Minibinder variants against a KTSC domain-containing protein

The target was a KTSC domain-containing protein from Bacteroidota, and the sequence used may represent a single domain of it. Its binding site combined a helical stretch, aromatic side chains on neighbouring strands, and loops bearing serine and valine.

Target sequence: MPSSVVSSYSYDGDTETLRITYVSGMVYDYKKVPLEVYQAMKATTSKGTFLNKYIKGNFEFERVEGSVRHALRPPGGPVRSG

Starting minibinder, 93 residues: MEREFRRALRIYRENPRNFRRAIRMLRSLERELRRRRLLTPAIAELIGEVIDDIREYARTGRPKKNFWPMLEMDIDEIVELVEIAERRLRRAQ

Folding the sequences together gives this model.
């Protein structure tokens, strides 16, 4: 089943870190996620369910510093440029 | 609504055996969000996930390794999405 709460994900095999971006804009890193677990998540059609059942409660996570709510504007753009 | 979701989590954490009260509070909050036209699919999914996790712990007697941080993260996400929905509703008026 597709997830309505996950916007995107990426995996860093060197650090075994699974990065999840939620639709709110908040970003979390799940630590020490084996490649096999990530590959199983990629292979399933129900990624949100897989995340909830097999990753969220089973691996340490941290909120990524500087992850922002949708209301915050990233640096590098003028505030009101015409 | 942030205060009400945080209170539900606090009440549950103080007495996890009385999990049915926490579920009733969460379902009541879900109905209120629907009534105010603030209940998005993402918010509904997260509330459902919290309720499912509470029931799973009640059924097995064994919380997941990171159960409490996971619940707090889910509540944080719900609160953020509700705030986004509230801002969008105000701008539509």
């Amino acid at each position: 089943m597709p997830s309505s709460v996950v916007s995107s994900y990426s995996y860093d095999g060197d650090t075994e870190t699974l990065r999840i971006t939620y639709v709110s804009g908040m970003v979390y890193d799940y630590k020490k996620v084996p490649l096999e677990v990530y590959q199983a998540m990629k292979a399933t059609t129900s990624k949100g369910t897989f995340l909830n059942k097999y990753i969220k409660g089973n691996f340490e996570f941290e909120r990524v510093e500087g992850s922002v709510r949708h209301a915050l504007r990233p640096p590098g753009g003028p505030v009101r440029s015409g | 609504m942030e205060r009400e979701f945080r209170r539900a989590l606090r009440i549950y954490r103080e007495n996890p055996r009385n999990f049915r009260r926490a579920i009733r509070m969460l379902r009541s909050l879900e109905r209120e969000l629907r009534r105010r036209r603030l209940l998005t699919p993402a918010i509904a999914e997260l509330i459902g996930e919290v309720i499912d996790d509470i029931r799973e712990y009640a059924r097995t007697g064994r919380p997941k390794k990171n159960f409490w941080p996971m619940l707090e993260m889910d509540i944080d996400e719900i609160v953020e999405l509700v705030e986004i929905a509230e801002r969008r509703l105000r701008r539509a008026q």

All structures and binding changes described here were computed, not measured in the lab.

In the starting model, binder helix 3 lay against target Ser4, Val5, Asn52 and Lys56. The following binder loop ran along the backbone around target Gly57, and helix 4 crossed target Phe61, Lys56, Tyr28 and Tyr22 to reach Val23 and Ser24. Each candidate carried replacements in the best binder so far, called the parent, and was compared with it.

Glu77→Gln, in binder helix 4, was predicted to favor binding. Glutamine kept the contact with target Tyr22 and the hydrogen bond to target Ser24, and also packed against that serine. The site may prefer a neutral amide, which is easier to shield from water than a carboxylate. Binder loop contacts also shifted from Lys64 and Lys65 toward Asn66. This candidate became the parent.

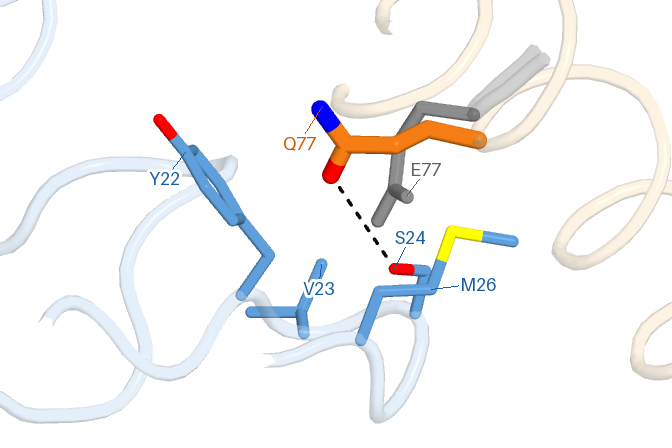
Glu77→Gln with the old side chain in gray, the new one in orange, and target Tyr22, Val23, Ser24 and Met26 in blue. Here and below, any dashes link polar atoms that lie close in one sampled model; the text follows the consensus of the predictions, so the two can differ.

For Asp53→Ser/Gln77→Glu, the predicted outcome was a loss of affinity. Serine, like aspartate, only grazed target Asn52. Glutamate hydrogen-bonded to target Ser24 and Tyr28 in a shifted pose. The loss agreed with the earlier preference for glutamine, although the serine's share could not be separated. The parent was kept.

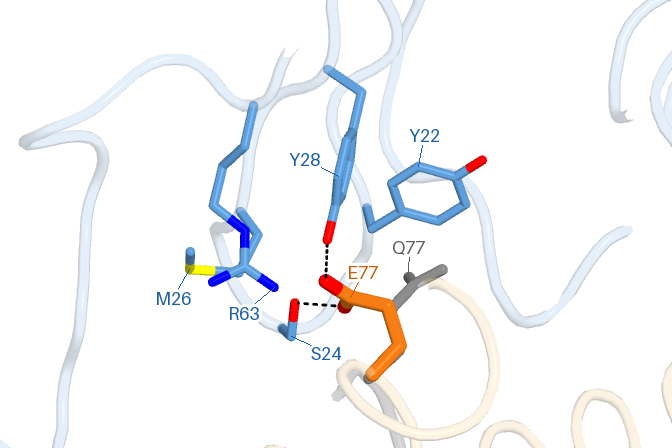
Gln77→Glu beside target Tyr22, Ser24, Met26, Tyr28 and Arg63.

Grafting Gln77→Trp onto the parent greatly loosened its modelled grip. The binder could no longer be placed reliably, so no new contacts could be read. A bulky indole probably fitted poorly where glutamine had met target Tyr22 and Ser24, and it was not retained.

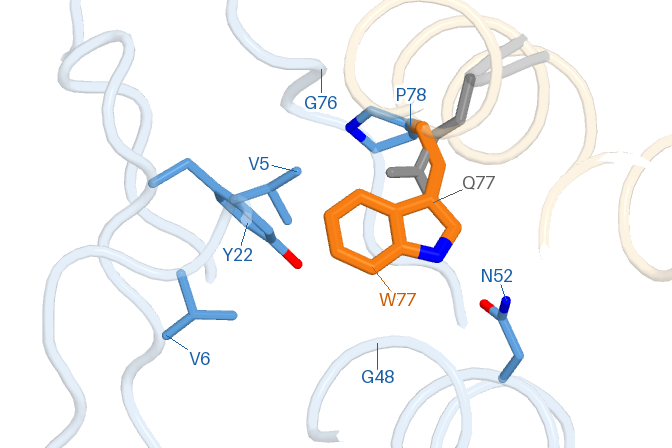
Gln77→Trp with target residues including Val5, Val6, Tyr22 and Asn52.

The computed binding call for Glu80→Phe was a loss. Glutamate at this helix 4 position had rested against target Ser24, while phenylalanine reached target Met26 and Val68 as well. Binder Leu81, however, lost touch with target Val23. The ring may have gained its contacts at the expense of neighbouring packing, and Glu80 stayed.

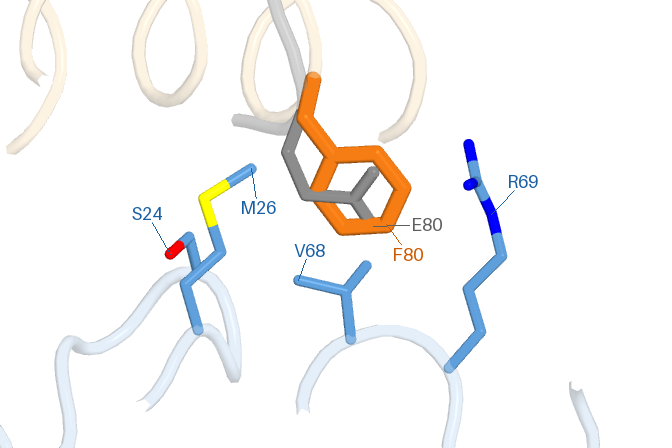
Glu80→Phe beside target Ser24, Met26, Val68 and Arg69.

Asp53→Asn, in binder helix 3, favored binding in the prediction. Aspartate had hardly reached target Asn52, whereas asparagine formed a hydrogen bond to it. An amide can donate as well as accept such bonds, which may explain the gain. Binder Lys64 also engaged the backbone of target Asn52 and Lys53, while binder Asn66 and Met70 drew away from target Phe61. The new parent carried Asn53 and Gln77.

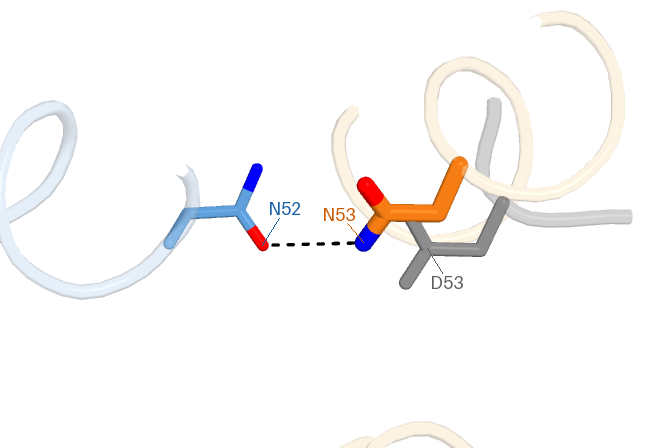
Asp53→Asn beside target Asn52.

For Asn53→Thr/Leu81→Phe, the prediction was a large loss of affinity. Threonine gave up the hydrogen bond to target Asn52. In helix 4, phenylalanine kept leucine's contacts with target Val23 and Ser24 and extended to Val5. The missing bond, the larger side chain or both could have been responsible, and neither replacement was kept.

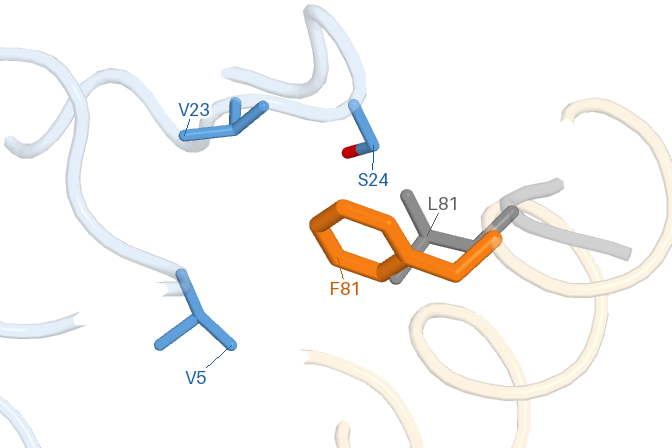
Leu81→Phe beside target Val5, Val23 and Ser24.

Placing Glu80→Gln on the parent left its predicted grip about the same. Glutamine lay against target Ser24 and Met26, as glutamate did in this parent, suggesting that the charge mattered little here. The parent was unchanged.

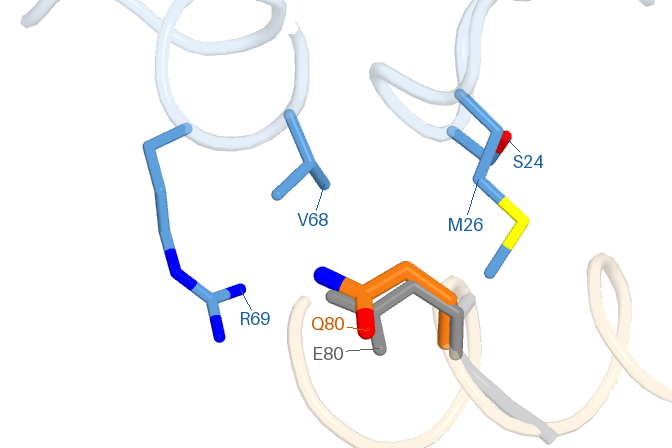
Glu80→Gln beside target Ser24, Met26, Val68 and Arg69.

The modelled binding call for Lys64→Thr/Asn66→Ile, both in the binder loop, was a loss. The short threonine lacked lysine's hydrogen bonds to the backbone of target Asn52 and Lys53. Isoleucine packed against target Gly57, Asn58, Phe59 and Phe61, but lost asparagine's bonds to the Gly57 and Phe59 backbone. Binder Lys65 also lost its backbone bond. Nonpolar contact apparently did not make up for this polar network, and the pair was dropped.

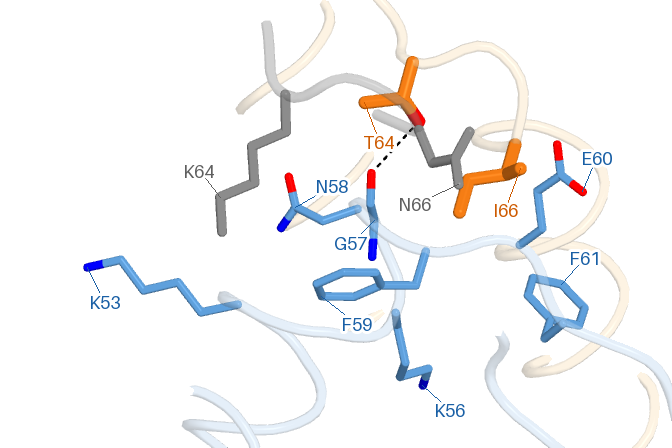
Lys64→Thr/Asn66→Ile with target Lys53 and the stretch from Lys56 to Phe61.

Glu45→Ala/Lys65→Gly had a roughly neutral influence on predicted binding. In helix 3, alanine gave up glutamate's hydrogen bond to target Ser4 and most of its contact with Val5. Glycine preserved the loop's bond to target Gly57, which ran between backbones and needed no side chain. Neither original side chain appeared essential, but the pair was not carried forward.

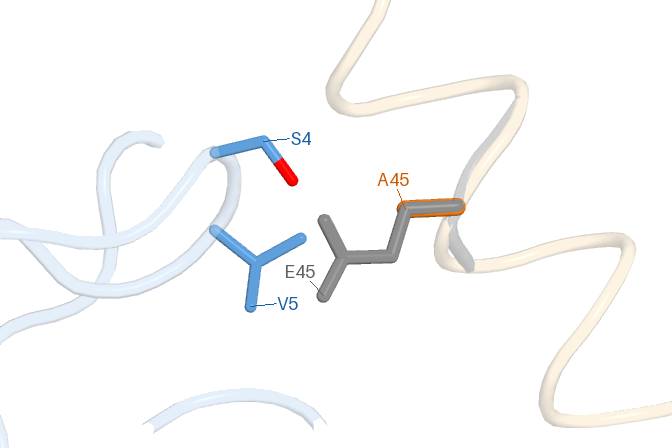
Glu45→Ala near target Ser4 and Val5, with the old binder laid onto the new pose.

For Asn66→Leu/Gln77→Trp, the expected outcome was a large drop in affinity. Leucine kept the backbone bond to target Gly57 but not the bond to Phe59. Tryptophan lay against target Val5, Tyr22 and Met26 without glutamine's bond to Ser24. Its earlier result alone made tryptophan the likely main cause, though leucine may have contributed. Both were discarded.

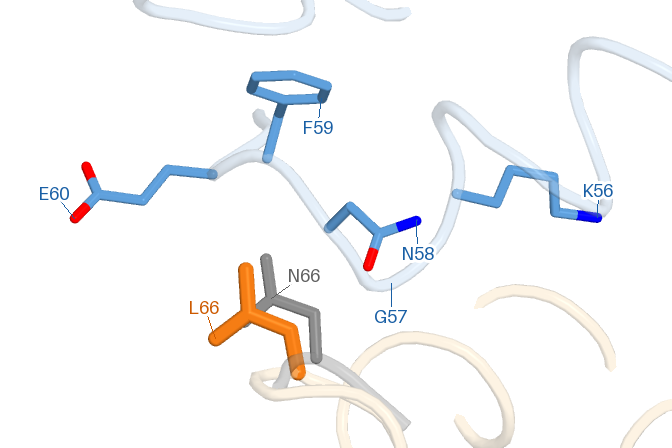
Asn66→Leu beside target Lys56, Gly57, Asn58, Phe59 and Glu60.

Introducing Asn66→Ser/Asp74→Tyr sharply weakened the parent's computed grip. Serine reproduced asparagine's contacts with target Gly57 and Phe59. In helix 4, tyrosine hydrogen-bonded to target Asn52 and leaned on Lys56, but could not replace aspartate's salt bridge to that lysine. Binder Gln77 also lost its bond to target Ser24. The missing charge pair was a plausible cause, although it was not isolated, and the parent stood.

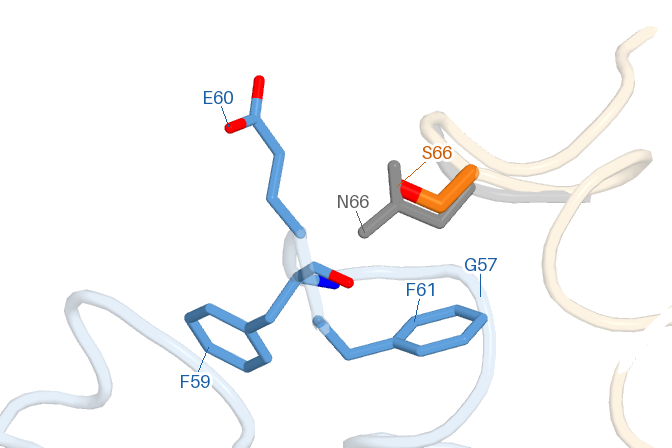
Asn66→Ser near target Gly57, Phe59, Glu60 and Phe61, with the old binder overlaid on the new pose.

The predicted binding call for Met73→Phe was a large loss. Methionine had reached from helix 4 in among target Tyr28, Tyr30, Lys56 and Phe61. Phenylalanine still met target Tyr28 and Lys56, but exchanged Tyr30 and Phe61 for Tyr22 and Met26. A flexible chain probably followed this aromatic surface in a way that a rigid ring could not. Met73 was retained.

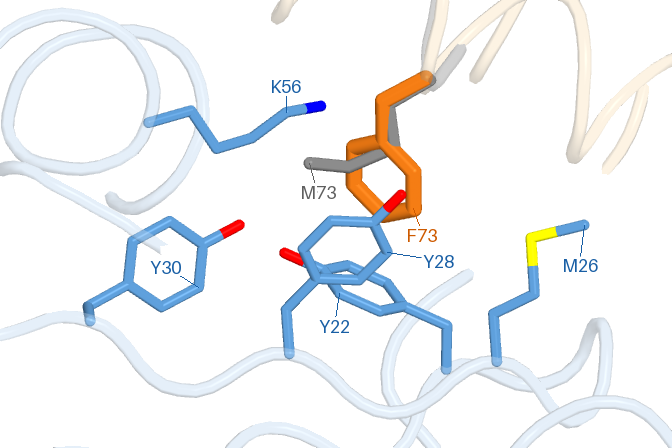
Met73→Phe among target Tyr22, Met26, Tyr28, Tyr30 and Lys56, with the old binder laid onto the new pose.

Pro41→Gly, in binder helix 3, was about neutral for modelled binding. Both residues only brushed target Ser4, so there was probably little interaction to gain or lose. The parent kept proline.

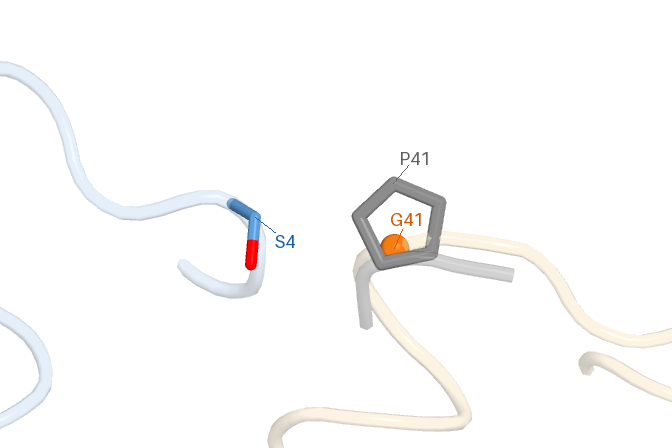
Pro41→Gly near target Ser4.

For Met70→Asp, the computed outcome was reduced affinity. Aspartate in helix 4 still touched target Lys56 and Gly57, as methionine had, but formed no salt bridge with the lysine. Binder Asn53 also lost its bond to target Asn52. A short, charged group was probably a poor substitute for methionine's nonpolar cover, and it was not adopted.

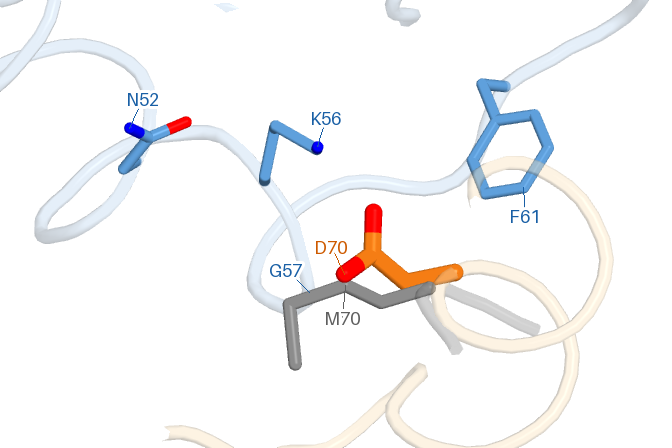
Met70→Asp beside target Asn52, Lys56, Gly57 and Phe61.

Grafting Leu81→Asp onto the parent loosened its predicted hold. Aspartate stayed against target Ser24 but lost leucine's contact with Val23, and the bond from binder Gln77 to that serine disappeared. Valine offers a carboxylate no polar partner, which may explain why leucine fared better and remained in place.

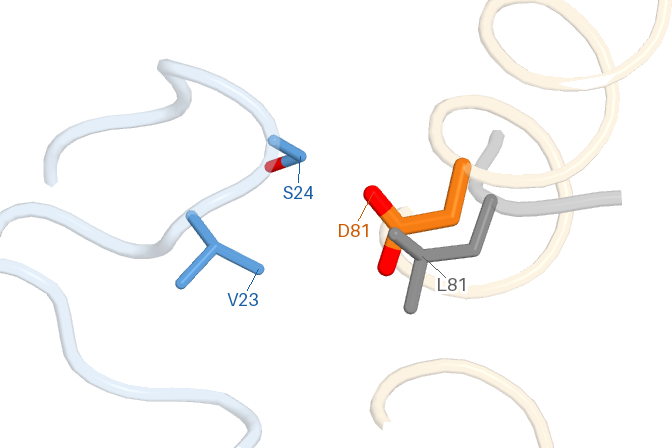
Leu81→Asp beside target Val23 and Ser24.

The binding call for Asp74→Lys was a predicted loss. The salt bridge to target Lys56 gave way to a close approach between positive charges. A new hydrogen bond to target Asn52 apparently did not compensate. As with tyrosine here, the result pointed to the value of an acidic partner for the target lysine, and Asp74 stayed.

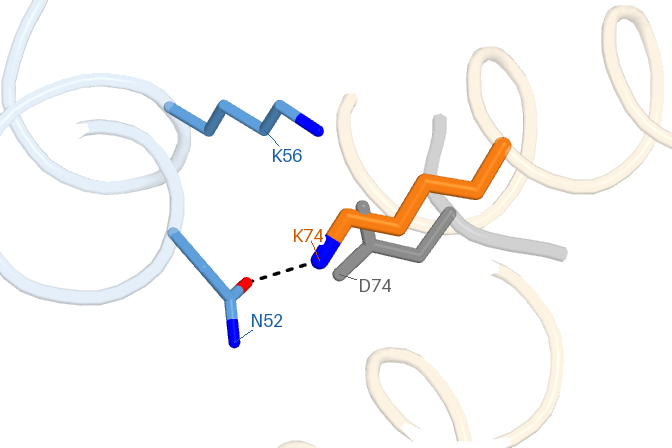
Asp74→Lys beside target Asn52 and Lys56.

Leu81→Pro disfavored binding in the model. Proline lost the contact with target Val23 and scarcely reached Ser24, from which binder Glu80 and Ile84 also withdrew. Like aspartate, it removed leucine's nonpolar reach, and its lack of a backbone amide hydrogen may also have disturbed helix 4. It was set aside.

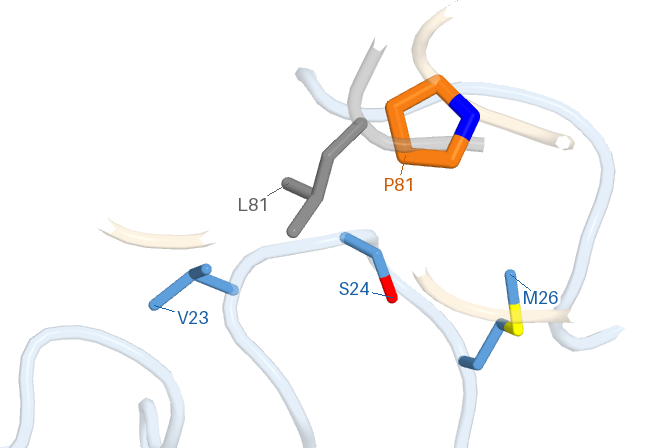
Leu81→Pro beside target Val23, Ser24 and Met26.

For Glu45→Leu/Met73→Ile, the predicted outcome was a steep loss of affinity. Leucine kept the contact with target Val5 but lost the bond to Ser4. Isoleucine touched target Tyr28 and Phe61 without reaching Tyr30 or Lys56, and binder Gln77 lost its bond to target Ser24. Earlier candidates made the shorter, branched residue at binder position 73 the likelier cause, without proving it. The parent was kept.

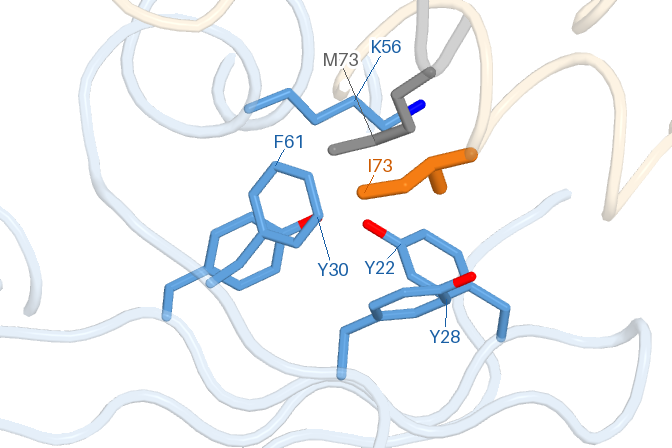
Met73→Ile among target Tyr22, Tyr28, Tyr30, Lys56 and Phe61.

Adding Glu49→Asp/Lys65→Pro to the parent improved its modelled grip. In helix 3, aspartate kept glutamate's contact with target Asn52 and its salt bridge to Lys56. Proline lost the backbone bond to target Gly57, while binder Glu45 engaged target Ser4 more fully and binder Asn66 reached target Glu60. These contacts did not clearly explain the gain. A shorter acid or a stiffer loop might have reduced the cost of ordering the interface, but neither was tested alone. Both were carried forward.

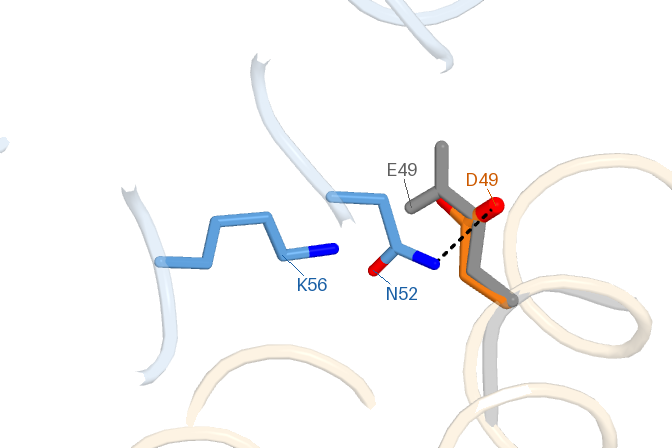
Glu49→Asp near target Asn52 and Lys56, with the old binder overlaid on the new pose.

The best design overall carried Glu49→Asp/Asp53→Asn/Lys65→Pro/Glu77→Gln. It ranked far above the start in predicted binding, and its interface was modelled with confidence.

Final sequence: MEREFRRALRIYRENPRNFRRAIRMLRSLERELRRRRLLTPAIAELIGDVIDNIREYARTGRPKPNFWPMLEMDIDQIVELVEIAERRLRRAQ

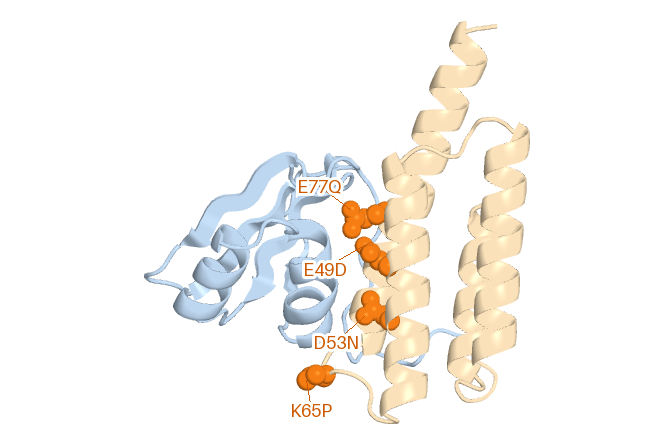
The final complex, with the target in pale blue, the binder in pale orange, and side chains that differ from the start as orange spheres.

Taken together, the predictions favored a binder anchored through helix 4. Flexible Met73 fitted among target Tyr28, Tyr30, Lys56 and Phe61, with binder Met70 covering target Lys56 and Gly57 and binder Leu81 meeting target Val23. Acids at binder positions 49 and 74 paired with target Lys56. Neutral amides were preferred to acids at binder positions 53 and 77, where they hydrogen-bonded to target Asn52 and Ser24, respectively. In the binder loop, Lys64 and Asn66 held the target backbone, and Pro65 was favored in combination with Asp49.

The predictions argued against aromatic replacements at binder positions 73, 77 and 80, aspartate at 70 or 81, proline at 81, and a positive charge at 74. Trading the loop's hydrogen bonds for nonpolar packing also fared poorly. Binder positions 41 and 45 appeared to tolerate small residues, and position 80 accepted either glutamate or glutamine.